User: The target is guanylate kinase: MNKGKLFILSGQSGVGKNTIAKQMLENLDLVKIITCTTRDPRPDEIDGKDYFFLTEEDFADKIGNNYFLEYAKVHNWHYGTPKEQAENLLNDGKNILMVIDVQGGVQIKEKMPEARLIFVKYTDGKLEDQIRNRMKNDSSRKELTEEEILKRIESAKKEASYIQDYDYAVTNPDGQPEKAIEEIGGIISKEINEN

The starting binder is a nanobody: QLQLQESGPGLVKPSETLSLTCTVSGGSIPGFIIYRGWIRQPPGKGLEWIGHIVDGESPDYNPSLENRVTISVDTSKNQFSLKLSSVTAADTAVYYCARREYDPRSGDYFGTEYRGQGTLVTVSS

Modelled complex:
């Protein structure tokens, strides 16, 4: 039995990563990892299915024992990917898809160089226009200043600086995810079949 | 489909507290961070952001309103609320609740947005 592969999908904010990942999971034989969080579960969430819900103390102990492929603090809570679960799935011939930010992707690549990292980006030269359009149409946030818009553009440019650490880069043109879905699906299928 | 519905008194007397509830029906996406907010549109004017709460953060309020506004969440009832104290006629507006869900690990700033139909609140004696 050939070992499965770990696929990491990262990319610029607003580029449609979760929509693409959903299509990959529906169209290909891929599994998700159950990750850990220190956030309390909501009534509709199930421990061991949606997350492993840990205390902050338990999470800190697991960091000290090198338990995670990657972890990060988001708002006031920690999130982390169990290394052993990933290894067990891969050794069982399962192919894994994760949607992770660029910092998490780099952590995973360092600990698991065989992971396949795919970066989804805006069309070259369109980043600023896409960010401005998305922020202008955002009705649920405070009125945006030019300063706030520039912050988001700079953050997206920073994310793009990680492309050199990624195995693949795919453009999602202006909210037309069908082409990106087809291209990423082809990348994943080719990688799986090369086992 | 996830839906939002505003409810509360349509008429509030000057100097009293405007109180609205947003009831969320339908399931949330398990594991996503939830942003809950309020906006309003006074007659003949544009939309004005009132404030919001994001999971794991302190509330963030419009500075022009922050002395009078409180946003709270009741997860057991799948509701969140707005209280605006010491109202005047200037607080007459259509009030909307809004919700955003986003994947905490993806780095995606925008997520998926939902907004209620709006409810008119008139401040009048």
């Amino acid at each position: 039995m050939n070992k499965g592969k770990l696929f990491i999908l990262s990319g610029q904010s607003g580029v449609g990563k979760n929509t693409i990942a959903k299509q990959m999971l529906e169209n290909l034989d891929l599994v998700k990892i159950i990750t850990c969080t220190t956030r309390d579960p909501r009534p509709d969430e199930i421990d061991g299915k949606d997350y492993f819900f840990l205390t902050e103390e338990d999470f800190a102990d697991k960091i000290g024992n090198n338990y995670f492929l990657e972890y990060a603090k988001v708002h006031n809570w920690h999130y982390g990917t169990p290394k052993e679960q990933a290894e067990n799935l891969l050794n069982d011939g399962k192919n894994i898809l994760m949607v992770i930010d660029v910092q998490g992707g780099v952590q995973i690549k360092e600990k698991m160089p065989e992971a396949r990292l795919i970066f989804v980006k805006y069309t070259d030269g369109k980043l600023e226009d896409q960010i401005r359009n998305r922020m202008k149409n955002d009705s649920s946030r405070k009125e945006l200043t030019e300063e706030e818009i520039l912050k988001r553009i700079e953050s997206a440019k920073k994310e793009a600086s990680y492309i050199q650490d990624y195995d693949y880069a795919v453009t999602n043109p202006d909210g037309q995810p069908e082409k990106a879905i087809e291209e990423i699906g082809g990348i994943i299928s080719k990688e799986i079949n090369e086992n | 489909q996830l839906q939002l519905q505003e409810s509360g008194p349509g008429l509030v007397k000057p100097s009293e507290t405007l109180s609205l509830t947003c009831t969320v029906s339908g399931g949330s996406i398990p594991g996503f961070i939830i942003y809950r907010g309020w906006i309003r549109q006074p007659p003949g004017k544009g939309l004005e952001w009132i404030g919001h709460i994001v999971d794991g953060e302190s509330p963030d309020y419009n500075p022009s309103l922050e002395n009078r506004v409180t946003i709270s969440v009741d997860t057991s009832k799948n509701q969140f609320s707005l209280k605006l104290s010491s109202v005047t006629a200037a607080d007459t507006a259509v009030y909307y609740c809004a919700r955003r869900e986003y994947d905490p690990r993806s780095g995606d700033y925008f997520g998926t947005e939902y907004r209620g139909q709006g409810t008119l609140v008139t401040v009048s004696s």

Where does it sit?

Advisor: Every structure and binding outcome here is computed, and none is measured. Numbering is sequential along each chain, without an antibody scheme.

The binder's CDR1 loop meets target Arg42, Glu45 and Tyr51, while CDR2 lies against target His75. CDR3 reaches target Ser13, Glu70, Asp101 and the loop from Asp138 to Arg141.

User: Binder Arg105 forms salt bridges with target Glu70 and Asp101, and binder Glu113 hydrogen-bonds to target Ser139 and Ser140. How does predicted affinity change with Arg105 to Asp plus Glu113 to His?

Advisor: It falls, so the starting design stays. The pose shifts, His113 hydrogen-bonds to target Arg152, and Asp105 loses both bridges while sitting near target Glu70. Repulsion between these acids is a likely cause, though neither mutation is isolated.

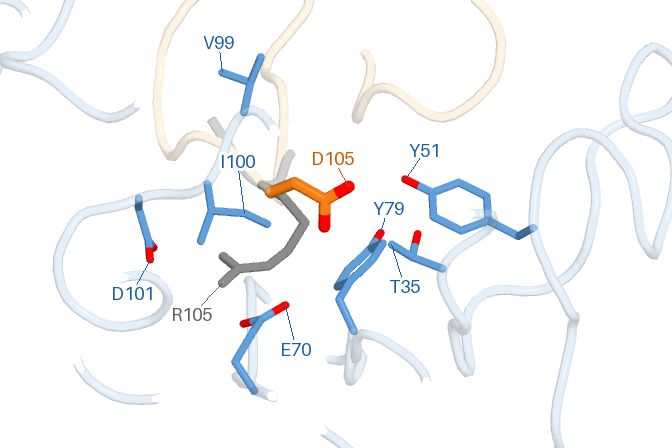
Arg105 to Asp near target Glu70 and Asp101, with the old side chain gray, the new one orange and target residues blue. These views use one predicted model apiece and draw its polar contacts as dashes; the text counts only contacts that most of the models share.

User: Binder Glu57 hydrogen-bonds to and rests against target His75. Does Glu57 to Gly leave binding better or worse than the running best?

Advisor: Neither; predicted binding is about equal, and Glu57 stays. Glycine makes no stable contact, suggesting that the glutamate contributes little in this pose.

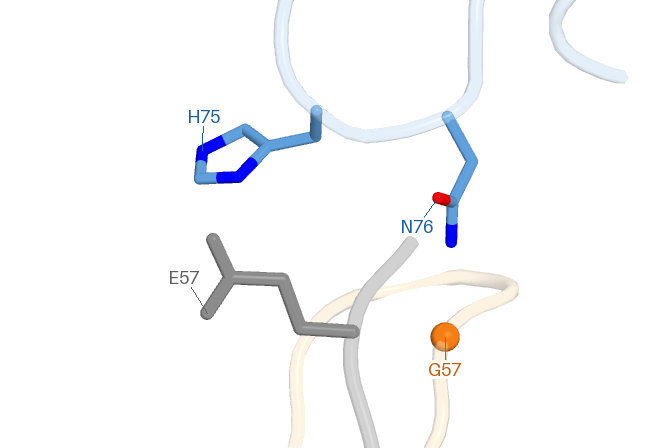
Glu57 to Gly beside target His75 and Asn76.

User: Binder Tyr35 touches target Ser140 and Arg141, while binder Asp55 pairs with target Arg42 and touches Trp77. Could you check whether Tyr35 to Glu with Asp55 to Met gives the target a stronger partner?

Advisor: Yes, a stronger one by prediction, and it becomes the running best. Glu35 grazes target Arg141, and Met55 trades the salt bridge for packing against target Arg39. An acid may suit that basic loop, and methionine can lie along an arginine's carbon chain, but the contacts do not clearly explain the gain.

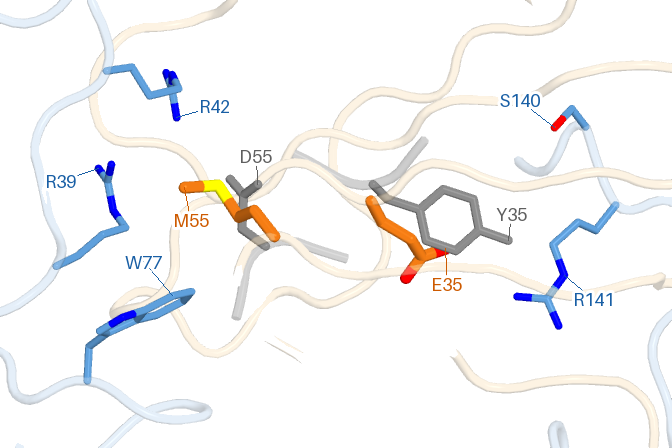
Tyr35 to Glu and Asp55 to Met, with target Arg39, Arg42 and Arg141.

User: The backbone of binder Phe32 hydrogen-bonds to target Arg42, and binder Pro104 rests on target Val74 and Tyr79. Would Phe32 to Arg with Pro104 to Val improve the binder?

Advisor: Probably not; it is predicted to be far worse and is dropped. Those contacts persist, so they offer no explanation. Losing an aromatic ring, adding positive charge or giving up proline's rigidity could each matter.

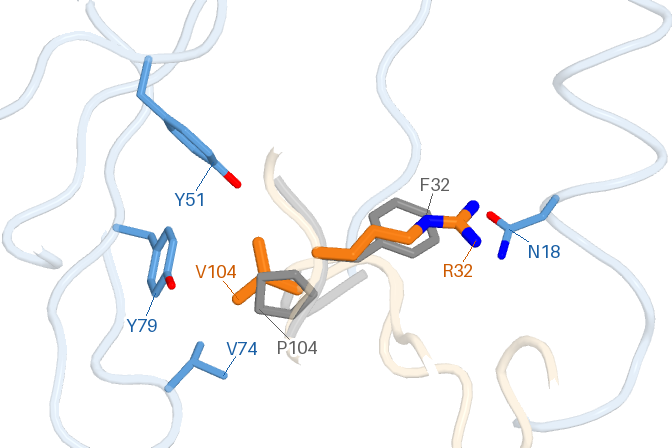
Phe32 to Arg and Pro104 to Val, with target Asn18, Tyr51, Val74 and Tyr79.

User: Binder Gly31 hydrogen-bonds through its backbone to target Glu45 and Tyr51. True or false: Gly31 to Met would boost affinity.

Advisor: False; predicted affinity drops sharply, and glycine stays. The variant cannot be placed reliably on the target. Possibly the loop needs glycine's small size or backbone freedom.

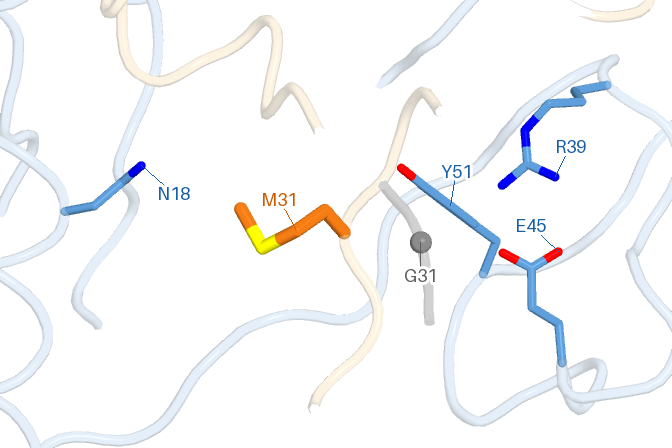
Gly31 to Met laid onto the earlier pose, near target Glu45 and Tyr51.

User: Binder Glu113 now rests against target Ser139. Describe the change in predicted affinity from Glu113 to Asp.

Advisor: It holds steady, and the running best is unchanged. Asp113 sits near the like charge of target Asp138, but shortening the acid appears to cost little.

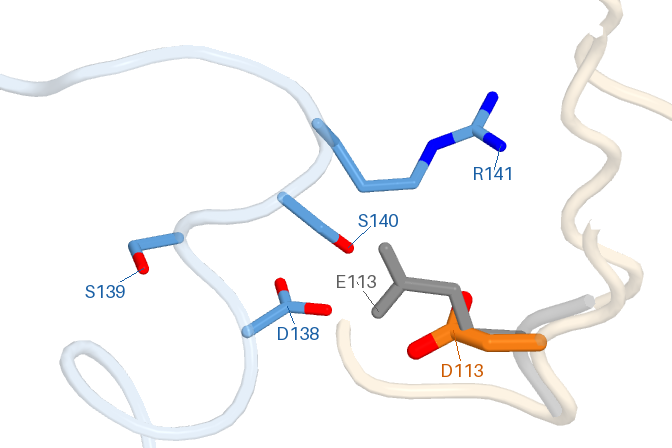
Glu113 to Asp beside target Asp138, Ser139 and Ser140.

User: Binder Tyr109 leans on target Arg152 and makes a backbone hydrogen bond to target Ser13. Tell me whether Tyr109 to Glu leaves binding better or worse.

Advisor: Better, as modelled, and it is carried forward. Glu109 hydrogen-bonds to target His75 and, through its backbone, to target Arg141. The pose also shifts: binder Ile29 leaves target Arg42 for Lys22, Leu25 and Lys32. The gain may owe as much to this rearrangement as to the new polar contacts.

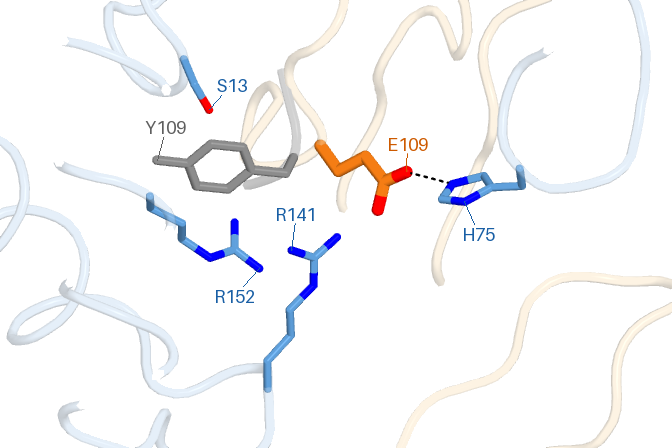
Tyr109 to Glu among target Ser13, His75, Arg141 and Arg152.

User: Binder Met55 now lies against target Pro43 and Asp44, with a backbone hydrogen bond to Arg42, and binder Glu113 is near target Asp138. Does Met55 to Asp with Glu113 to Asp make a stronger partner?

Advisor: No, a weaker one is predicted, so neither is kept. Asp55 regains its salt bridge with target Arg42, but the pose shifts and binder Ile29 loses its new packing. Since Asp113 alone is neutral in the earlier pose, losing methionine is the likelier cause. An added salt bridge need not improve the whole interface.

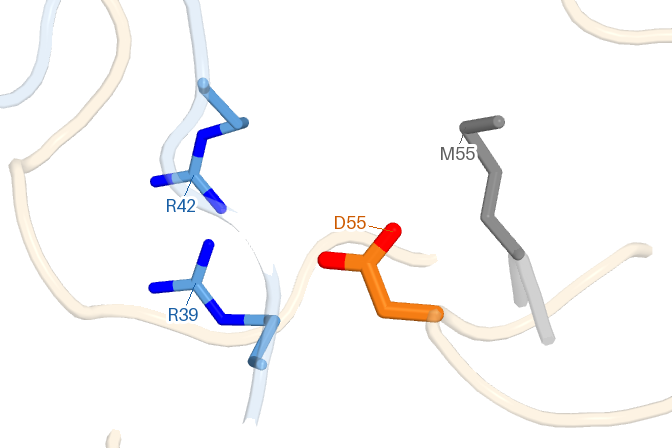
Met55 to Asp near target Arg39 and Arg42, with the old binder laid onto the new pose.

User: Binder Tyr102 only brushes target Asn18 and Arg141. Would Tyr102 to Phe make the binder better?

Advisor: Probably not; the prediction looks unchanged, and tyrosine stays. Phenylalanine makes the same light contacts, so the hydroxyl seems dispensable.

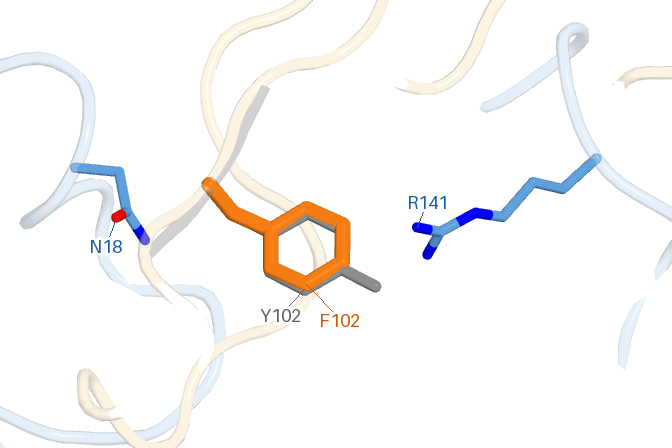
Tyr102 to Phe with target Asn18 and Arg141.

User: Binder Ile29 nestles against target Lys22, Leu25 and Lys32. True or false: Ile29 to Leu would raise affinity.

Advisor: False; computed affinity stays level, and isoleucine remains. Leucine keeps the contacts with target Lys22 and Leu25, suggesting that either hydrophobic shape suits this helix.

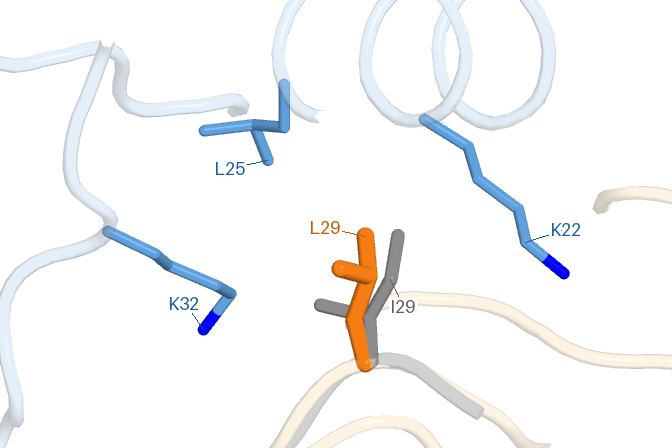
Ile29 to Leu beside target Lys22, Leu25 and Lys32.

User: The backbone of binder Gly31 now hydrogen-bonds to target Asp50 and Tyr51. What happens to predicted affinity with Gly31 to Ile?

Advisor: It falls steeply, and the variant is dropped. Ile31 loses both bonds and only skims target Tyr51, while binder Ile29 loses its packing. As with methionine, a bulky side chain probably keeps the loop from seating.

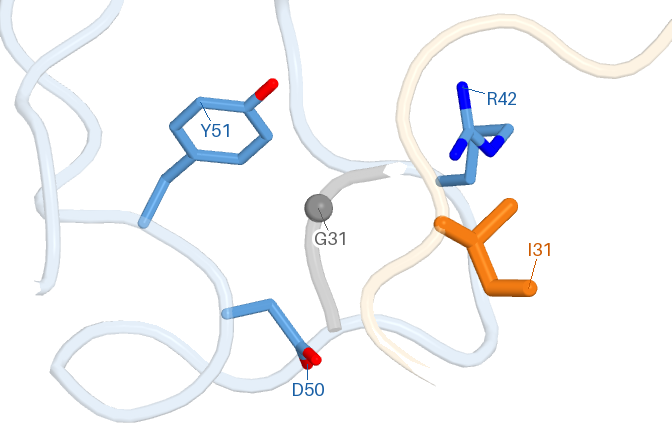
Gly31 to Ile with target Arg42, Asp50 and Tyr51.

User: Binder Gly27 has only a glancing contact with target Lys22. Is binding better or worse with Gly27 to Asp?

Advisor: Neither; it is predicted to be about equal, so glycine stays. Asp27 hardly reaches the lysine and forms no salt bridge, probably because it lies at the rim.

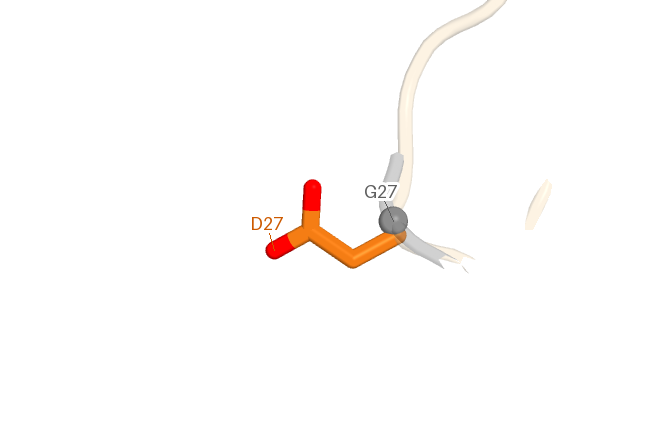
Gly27 to Asp, with no target residue close enough to be drawn.

User: Binder Phe110 contacts target Ser13, Gly14, Arg134, Met135 and Arg152, and the backbone of binder Gly111 hydrogen-bonds to target Arg134. Could you check whether Phe110 to Tyr with Gly111 to Ala gives a stronger partner?

Advisor: No, an equivalent one by prediction, and neither is kept. Tyr110 still lies against target Gly14, Arg134 and Met135, while Ala111 brushes target Asn18 and Thr19. Keeping an aromatic ring may preserve enough packing.

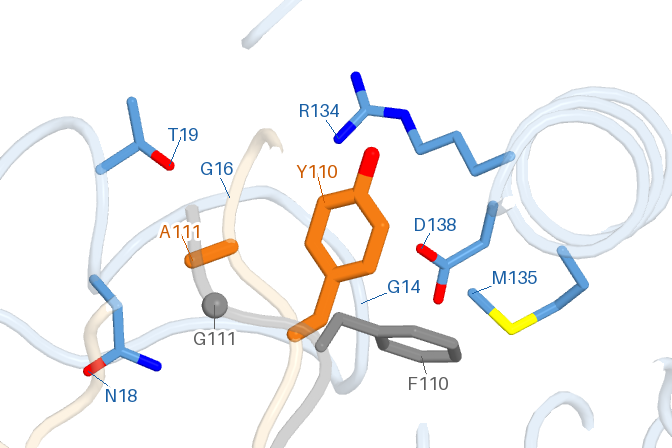
Phe110 to Tyr and Gly111 to Ala, with target Gly14, Asn18, Arg134 and Met135.

User: Binder Ile29 touches target Lys22, Leu25 and Lys32, and binder Gly31 bonds to target Asp50 and Tyr51. Would Ile29 to Val with Gly31 to Phe be an improvement?

Advisor: Probably not; the prediction is far worse, and the running best stands. Val29 reaches only target Lys22, and Phe31 finds no lasting contact. The earlier Gly31 variants point to phenylalanine as the problem, though valine may contribute.

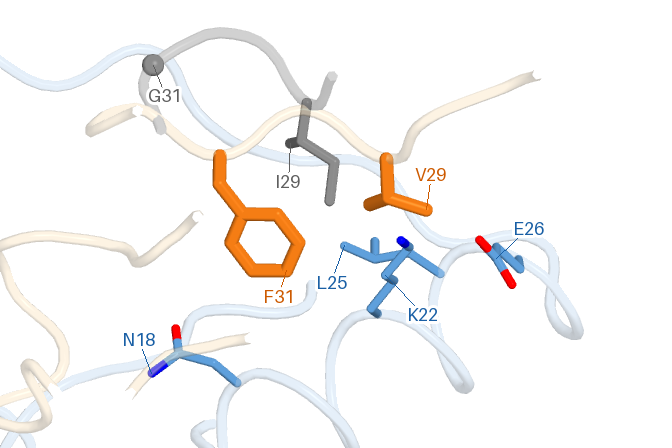
Ile29 to Val and Gly31 to Phe near target Lys22 and Leu25, with the old binder laid onto the new pose.

User: Binder Phe32 sits against target Lys32 and Val99. True or false: Phe32 to Trp would boost affinity.

Advisor: True, predicted affinity goes up, and this becomes the running best. Trp32 lies on the target helix at Asn18, Ala21 and Lys22, where its larger ring plausibly covers more surface. Binder Glu113 also gains a salt bridge with target Arg134.

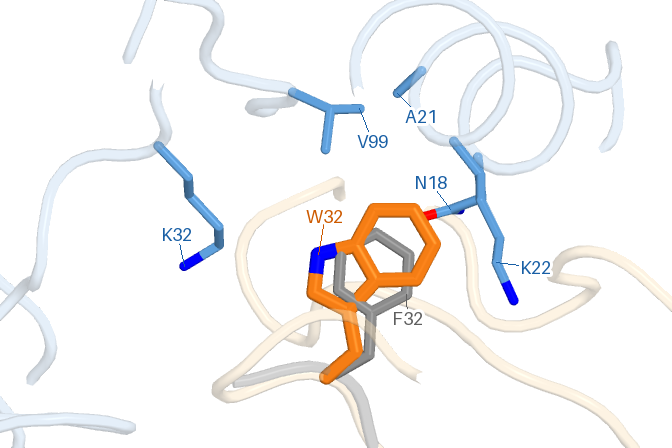
Phe32 to Trp among target Asn18, Ala21, Lys22, Lys32 and Val99.

User: Binder Glu35 now forms a salt bridge with target Arg141, and binder Gly111 keeps its backbone bond to target Arg134. Describe the change in predicted affinity from Glu35 to Leu with Gly111 to Asn.

Advisor: It falls a long way, so neither is kept. Neither new residue holds a stable contact, and binder Trp49 and His52 lose their hydrogen bonds to target Ser140. Removing the charge pair or crowding the glycine position could be responsible.

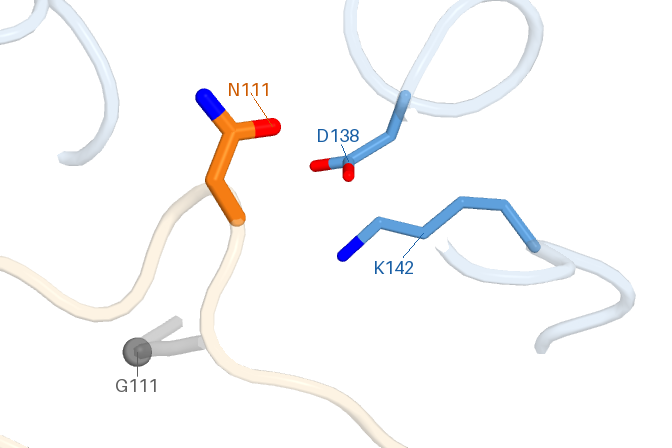
Gly111 to Asn near target Asp138 and Lys142, with the old binder laid onto the new pose.

User: Which design is best overall?

Advisor: The one carrying Phe32 to Trp, Tyr35 to Glu, Asp55 to Met and Tyr109 to Glu. It is predicted to bind far better than the start, with a confidently modelled interface.

Its sequence is: QLQLQESGPGLVKPSETLSLTCTVSGGSIPGWIIERGWIRQPPGKGLEWIGHIVMGESPDYNPSLENRVTISVDTSKNQFSLKLSSVTAADTAVYYCARREYDPRSGDEFGTEYRGQGTLVTVSS

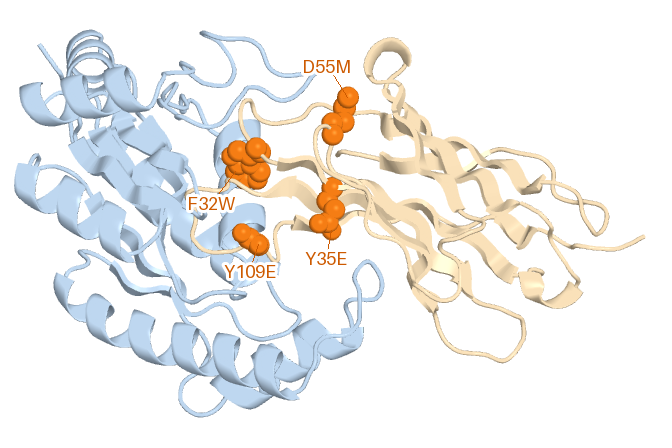
The final complex, with the target pale blue, the binder pale orange and side chains that differ from the start as orange spheres.

User: What does this target want from a binder?

Advisor: In CDR1, the predictions favor Gly31 with its backbone against target Asp50 and Tyr51, flanked by isoleucine or leucine at binder position 29 and tryptophan at 32, both on the target helix around Lys22. They also favor binder Glu109 near target His75. Binder Glu35, facing target Arg141, and binder Met55, against target Pro43, are favored as a pair.

In CDR3, they support keeping Arg105 beside target Glu70 and Asp101, an aromatic ring at binder position 110 and a small residue at 111, although that evidence comes from paired mutations. Conservative swaps at binder positions 102 and 113 change little.

Above all, the predictions disfavor bulk at binder position 31. Less certainly, they argue against an acid at 105, arginine at 32 combined with valine at 104, and leucine at 35 combined with asparagine at 111.